A surface that mixes exposed hydrocarbon with long, positively charged side chains poses a chemical problem: a binder must cover the greasy parts while repaying any charge it strips of water. Our example was a glutaredoxin domain-containing protein from Pentapetalae, paired with an antibody Fv. All structures and binding effects described here came from prediction, not measurement.

The target sequence: MTTVRALLSENPAVIFSKTTCCISHSIISLIRKFGANPIIYELDELANGDGIEEELMELGCSPSVPAVFIGKKLVGGCNI

The starting Fv: VH: QVQLQQWGAGLLKPSETLSLTCGVYGESVSGYYWSWVRQPPGKRLEWIGEILRAGWTDYHPSLKSRVTISLDMSKNQFSLNLTSVTAADTAVYFCARDQAGIGGGFDPWGQGTLVTVSS VL: DIQMTQSPSFVSASVGDRVTITCRASQGGLIIVAWYQQKPGKAPKLVIYAHDILQSGVPSRFSGSGSGTEFTLTISSLQPEDFATYYCQHVLYPSSFGQGTKLEIK

Co-folded model of the target and the binder:
């Protein structure tokens, strides 16, 4: 089980971001439409943040953040 | 414009393995979830599972022990294997692209393959 | 697991009628809904996704609405080509479809 999958199993809605990154209005609107209350992980504040970022890039996230998961499914991000 | 074309054997005996392939034309398989759905004659659509890339799959709990979905990047294809088939597995099988990143929904779909498992 | 129940199962209607199909989830939680049209012998066609977004190429007489556990598909003025079976889908894991609503000409 990857670190990303472990975090997704704990919360129905998850955003991976960095404190230097603005979550776009389109992502916020999508989250609100579905009634989600996401947990936000700021990767630049996490000890394992670089590992999580690498996992996100392997999924096809470029840039790695923001990445939005709802129900364990990648539903939003800059290049999805 | 993206198109999906599917192929594989349509007549099976009980205990055999169902194997279908879906070719993706007009875009790369990378960056999308790819799904298999089946429809027993006269019944509702049943989601089988999906794949984003190797090691990133989800299967319907009722089929998880028998199903494998695989992605072949070099051929731009994805596939379905369903082991130990019975008459209950008789259905039209569809491949589809999941519009991940825009709130879901399957578009486009393959043409469908009728799979009949003899009794 | 979330099961989707459609109502009605069958609609008999005339060209020009307004038709509403309802889809209800078996329990609350995070639910994202898509709607499909299927004609006999054909693959389903996506009509509405993300609850209420019209798929490209679909006529504007189709609309979606709903939130929580109740969702609707509406056809504002029924056309001859709209006679088909309609399915709702819960798109999140594990995904599931409603039992379908067959729309027939009266």
């Amino acid at each position: 089980m990857t670190t990303v999958r472990a975090l997704l199993s704990e919360n129905p809605a998850v955003i991976f971001s960095k404190t230097t990154c603005c979550i776009s209005h389109s992502i916020i609107s999508l989250i609100r439409k579905f009634g989600a209350n996401p947990i936000i992980y700021e990767l630049d504040e996490l000890a394992n943040g670089d590992g999580i970022e690498e996992e996100l890039m392997e999924l096809g996230c470029s840039p790695s953040v923001p990445a939005v998961f709802i129900g364990k499914k990648l539903v939003g991000g800059c290049n999805i | 414009q993206v198109q999906l074309q599917q192929w594989g054997a349509g007549l099976l005996k009980p205990s055999e393995t169902l194997s279908l392939t879906c070719g993706v034309y007009g875009e790369s398989v990378s960056g999308y979830y790819w799904s298999w759905v089946r429809q027993p004659p006269g019944k509702r659509l049943e989601w089988i599972g999906e794949i984003l890339r190797a090691g990133w799959t989800d299967y319907h709990p009722s089929l998880k022990s028998r199903v494998t979905i695989s992605l072949d990047m070099s051929k731009n294809q994805f596939s379905l294997n369903l082991t130990s088939v019975t008459a209950a597995d008789t259905a039209v099988y569809f491949c589809a692209r999941d519009q991940a990143g825009i709130g879901g929904g399957f578009d486009p779909w393959g043409q469908g393959t009728l799979v009949t498992v003899s009794s | 697991d979330i099961q989707m129940t459609q109502s009605p199962s069958f609609v008999s209607a005339s060209v020009g009628d307004r038709v509403t199909i309802t889809c209800r989830a078996s329990q609350g939680g995070l639910i994202i809904v898509a709607w499909y049209q299927q004609k006999p012998g054909k693959a389903p066609k996506l009509v509405i996704y993300a609850h209420d977004i019209l798929q490209s190429g679909v006529p504007s007489r189709f609309s979606g609405s709903g939130s929580g556990t109740e969702f609707t598909l509406t056809i504002s003025s029924l056309q001859p080509e709209d006679f088909a079976t309609y399915y709702c889908q819960h798109v999140l894991y594990p995904s599931s479809f409603g039992q379908g609503t067959k729309l027939e000409i009266k």

Numbering runs sequentially along each chain. Antibody residues carry VH or VL, and unprefixed residues belong to the target.

At the start, VH E50 and VH D98 formed salt bridges with K73, VH D58 with R5, and VL D52 with K33. VH W56 lay against V4, R5, L8 and L59, while VL loops surrounded F34. Each mutant was compared with the template, the best design so far, which changed only when a mutant surpassed it.

The first mutant, VH R53Y with VL L30F, was predicted to impair binding. The CDR-H2 arginine had packed against E58 and L59 and hydrogen-bonded to the E58 backbone; tyrosine only grazed them. In CDR-L1, phenylalanine kept P12, A36 and I70 but exchanged F34 for G35. Either loss could have mattered.

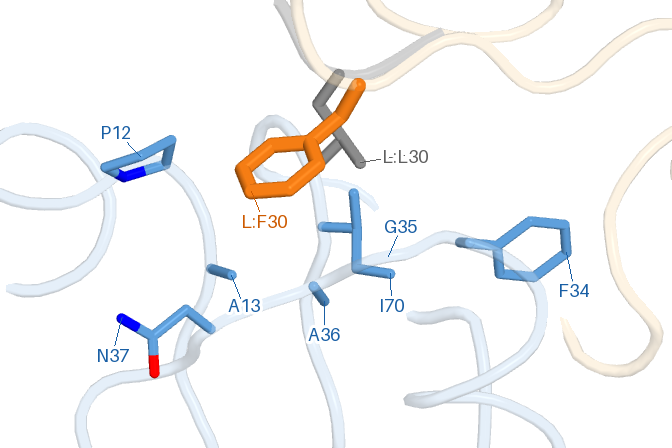
VL L30F near P12, F34, G35, A36 and I70, with the old side chain gray, the new one orange and target residues blue. Each close-up shows one of several predicted models, with close polar atoms joined by dashes; some don't hold up in repeat predictions, and the text doesn't count them.

Pairing VH R53Y with VL I53F was predicted to destabilize the complex. Tyrosine rested on G60, again without the backbone hydrogen bond, while VL position 53 remained at the fringe of K33. Suspicion therefore fell on losing arginine's long, flexible hydrogen-bond donor.

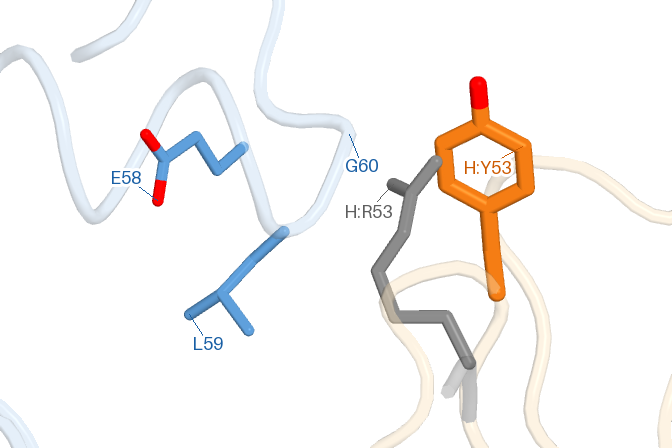
VH R53Y beside E58, L59 and G60.

VH T57I and VL I32V left predicted binding about the same. The smaller valine still packed on F34, and isoleucine gave up only a marginal contact with R5. A new backbone hydrogen bond between VL I31 and F34 brought no evident net benefit.

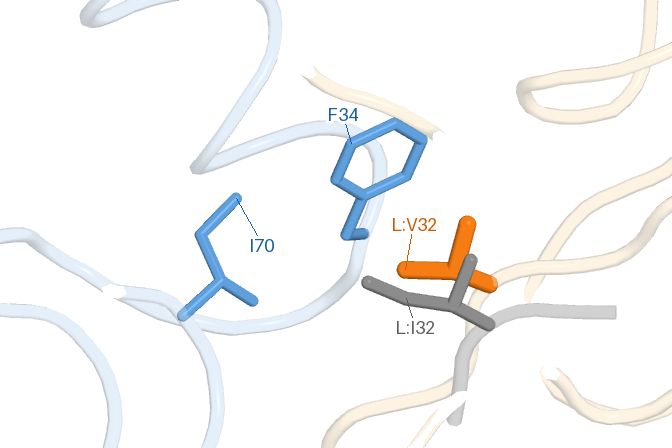
VL I32V with F34 and I70.

With VH R53Y and VL A50F, the complex was predicted to be severely destabilized. The CDR-L2 alanine had sat against F34, but the mutant could not be placed reliably, so its contacts offered no explanation.

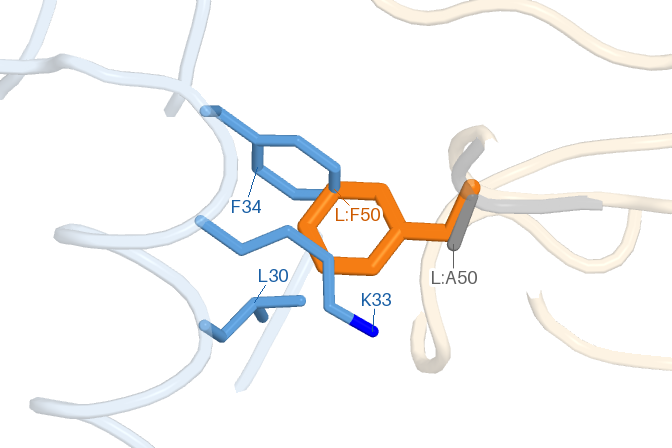
VL A50F, overlaid on the template's pose, near the target's L30, K33 and F34.

VH G101N plus VL L92P made little difference to predicted binding. The CDR-H3 asparagine lost glycine's backbone hydrogen bond to V75, proline lost leucine's packing on I70, and VH L52 slipped off L59. The contacts did not explain this tolerance.

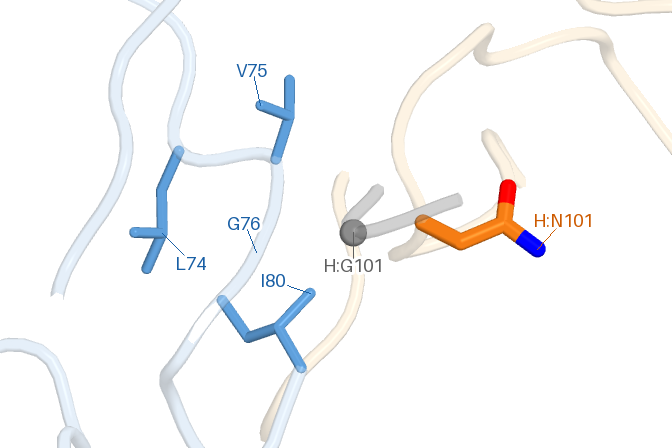
VH G101N near L74, V75, G76 and I80.

Aromatics at the same positions, VH G101Y and VL L92F, were predicted to impair binding. Tyrosine traded the V75 hydrogen bond for packing on I80, and phenylalanine reached G71 and K73 as well as I70. Wider contact did not mean a better fit, perhaps because the rings were awkward to accommodate.

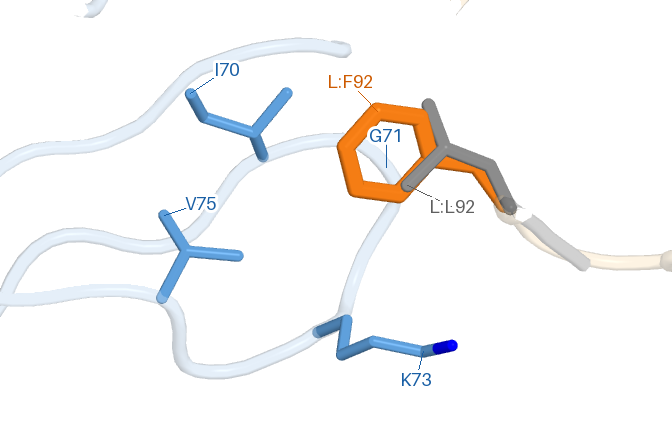
VL L92F with I70, G71, K73 and V75.

Combining VL H51N with VL L92F was predicted to destabilize the complex. Phenylalanine kept the I70 contact, but asparagine scarcely reached F34, where histidine had packed, and the salt bridge from VL D52 to K33 disappeared. A flat ring plausibly covered F34 better than a small amide.

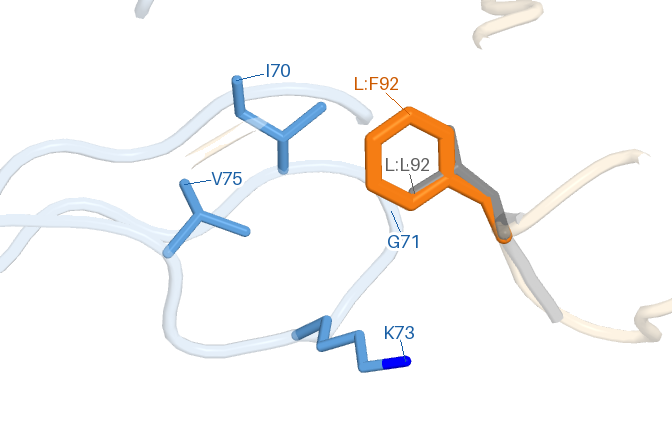
VL L92F, from the mutant also carrying VL H51N, near I70, G71, K73 and V75.

For VH L52Y with VH R53K, the prediction was impaired binding. Tyrosine preserved leucine's packing on L59 and added a hydrogen bond to its backbone. Lysine also lay against L59 but lost both contacts with E58, hinting that positive charge alone could not replace arginine.

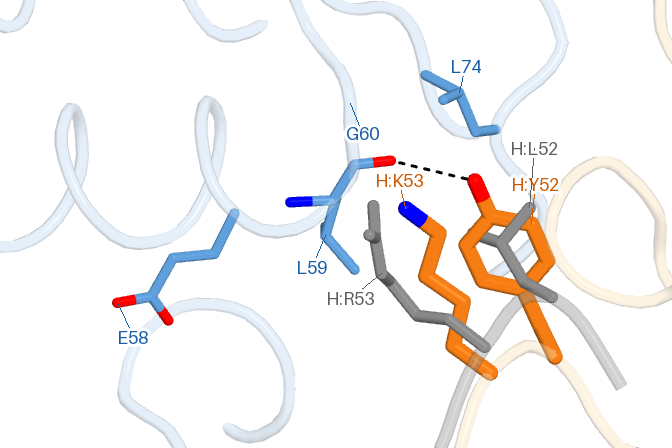
VH L52Y and VH R53K beside E58, L59, G60 and L74.

VH L52T together with VH D58N was predicted to destabilize the complex greatly. No dependable arrangement emerged. Threonine offered L59 less hydrocarbon, and asparagine, although shaped like aspartate, lacked the charge for a salt bridge with R5.

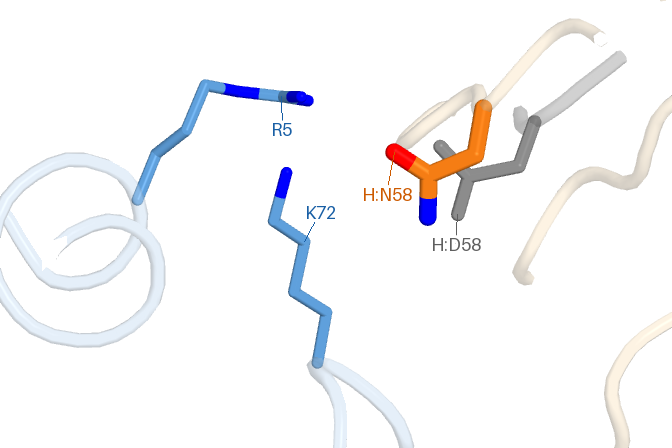
VH D58N with R5 and K72.

Binding was predicted to be heavily impaired by VH D58L and VH G103D, and the binding geometry was unresolved. Leucine could not pair with R5, while aspartate put a charge where glycine had skirted the nonpolar F34. Both were plausible penalties.

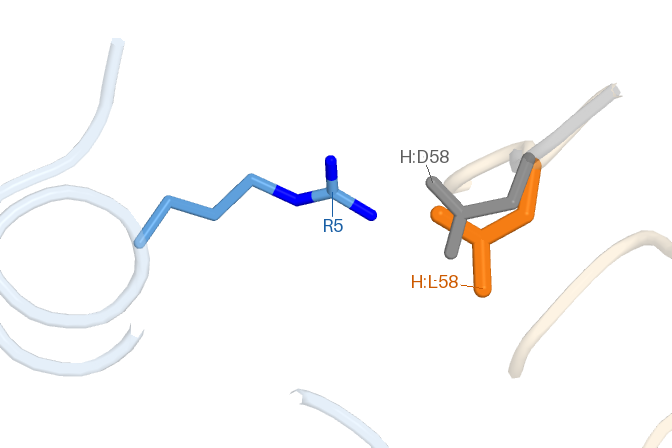
VH D58L, overlaid on the template's pose, near R5.

The mutant carrying VH L52T and VL A50Y was predicted to bind much like the template. Threonine still packed on L59. Tyrosine extended from F34 to the target's L30 and V75, with a backbone hydrogen bond to K33. Thus VL position 50 could accept a ring in this setting, and VH D58N became the likelier cause of the earlier loss alongside VH L52T.

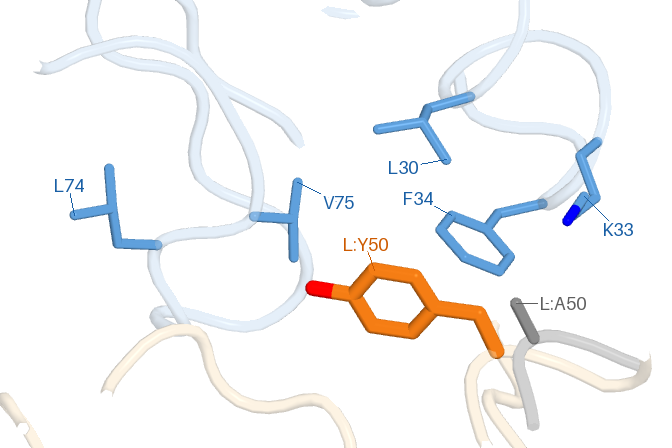
VL A50Y among the target's L30, K33, F34, L74 and V75.

VL I53P and VL Y93T were predicted to stabilize the complex, and this mutant became the template. Both positions stayed peripheral, proline near K33 and threonine near G71 and now K73. Elsewhere, VH A100 gained packing on K73. The mutations may have adjusted how the loops sat, though their contributions could not be separated.

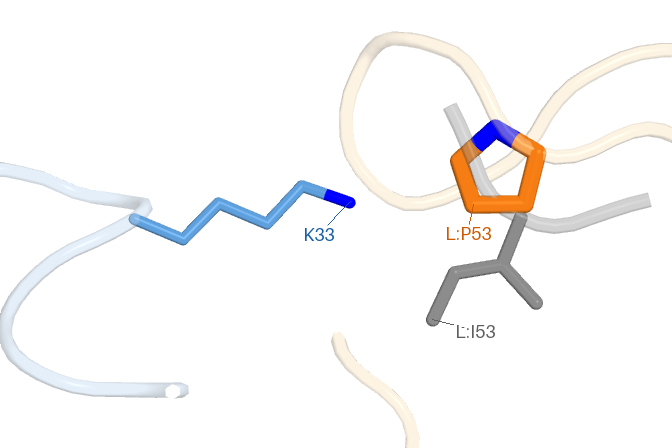
VL I53P beside K33.

On this template, VH L52F, VL P53N and VL P94I were predicted to impair binding sharply. Phenylalanine added L74 to its L59 contact, and VH I102 packed more widely. However, VH A100 left K73, and VL A50 lost a backbone hydrogen bond to K33. Neither new VL residue held the target, so removing two prolines may have loosened the loops.

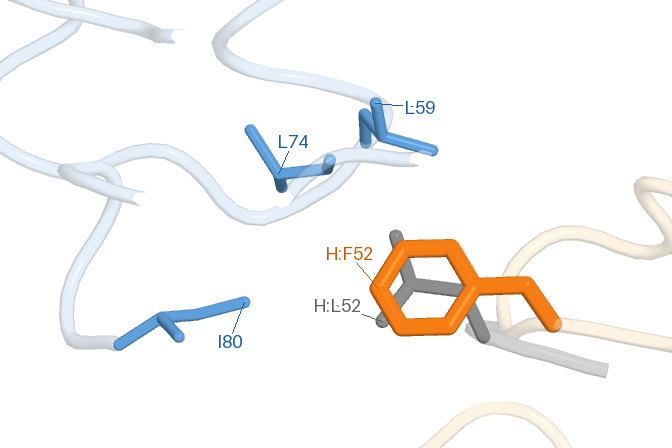
VH L52F with L59, L74 and I80.

Introducing VH Q99P, VL V33I and VL V91S was predicted to destabilize the complex. The first two positions had no lasting target contact before or after, and serine kept valine's backbone hydrogen bond to K73. VH A100 lost its packing on K73, possibly because the neighboring proline reshaped CDR-H3.

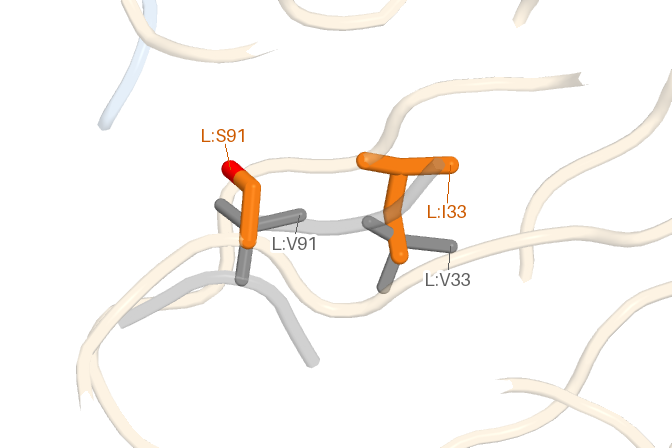
VL V91S and VL V33I, with no target residue close enough to draw.

Impaired binding was the prediction for VH L52R, VH D98V and VH A100N. Arginine replaced packing on L59 with a hydrogen bond to its backbone. Valine gave up the K73 salt bridge, asparagine lost alanine's contact with that lysine, and both CDR-L2 polar links to K33 vanished. New contacts elsewhere apparently could not compensate.

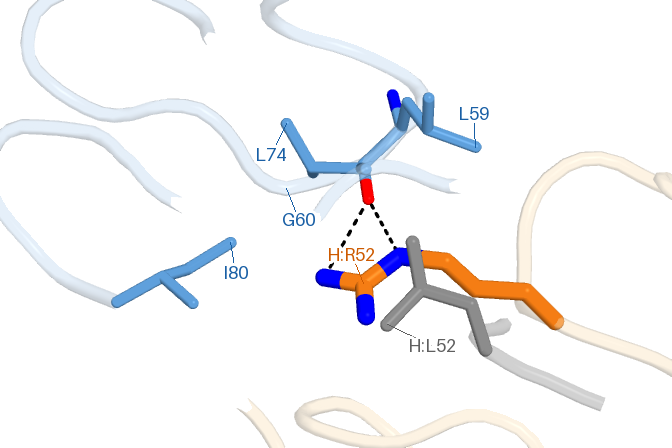
VH L52R near L59, G60, L74 and I80.

VH Y33F, VH D58V and VH D98N were predicted to cause a large destabilization, with no trustworthy placement on the target. Together they removed the hydroxyl available to the L74 backbone and the charges paired with R5 and K73. Each seemed costly, but none was tested alone.

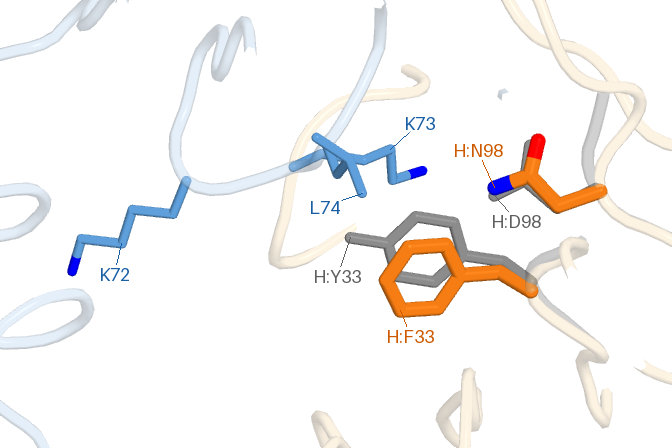
VH Y33F and VH D98N, overlaid on the template's pose, near K72, K73 and L74.

VH Y32N, VH G55R and VL V91S were predicted to improve binding and were carried forward. Asparagine newly brushed I80, the added arginine made no stable target contact, and serine retained the K73 backbone hydrogen bond. VH R53 left L59 and hydrogen-bonded to the backbones of C78 and N79, while VH L52 gained L74. That rearrangement may have supplied the benefit. VL V91S had also appeared in an impaired mutant, so its own effect remained unclear.

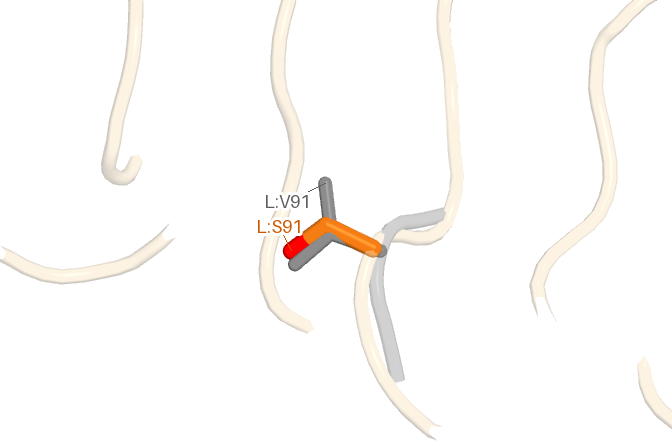
VL V91S, with no target residue near enough to show.

This last mutant was the best overall, combining VH Y32N and G55R with VL I53P, V91S and Y93T. It was predicted to bind better than the starting Fv, with moderate confidence in the modelled interface.

Its sequences: VH: QVQLQQWGAGLLKPSETLSLTCGVYGESVSGNYWSWVRQPPGKRLEWIGEILRARWTDYHPSLKSRVTISLDMSKNQFSLNLTSVTAADTAVYFCARDQAGIGGGFDPWGQGTLVTVSS VL: DIQMTQSPSFVSASVGDRVTITCRASQGGLIIVAWYQQKPGKAPKLVIYAHDPLQSGVPSRFSGSGSGTEFTLTISSLQPEDFATYYCQHSLTPSSFGQGTKLEIK

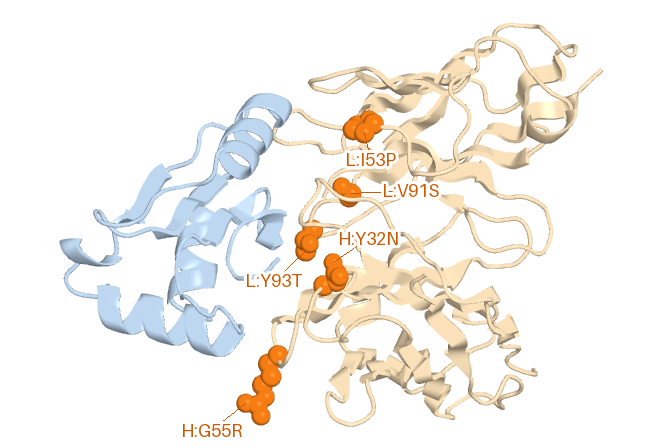
The final complex, with the target pale blue, the binder pale orange and side chains that differ from the start as orange spheres.

What did this target want? The predictions favored acids facing its basic residues: VH E50 and VH D98 at K73, VH D58 at R5, and VL D52 at K33. They favored arginine at VH 53, able to reach the target backbone, and retained VH Y33 for packing and hydrogen bonding at L74. The best design covered the helical patch at V4, L8 and L59 with VH W56, placed aliphatic VH L52 against L59 and L74, enclosed F34 with VL I32, A50 and H51, and met I70 with VL L30 and L92.

Because mutations came in groups, the warnings were tentative. The predictions argued most strongly against neutralizing VH D58, and also against replacing VH R53 or VH D98, or adding bulk at VH 52 or VL 92. They favored keeping the central contacts intact while varying the loop residues around them.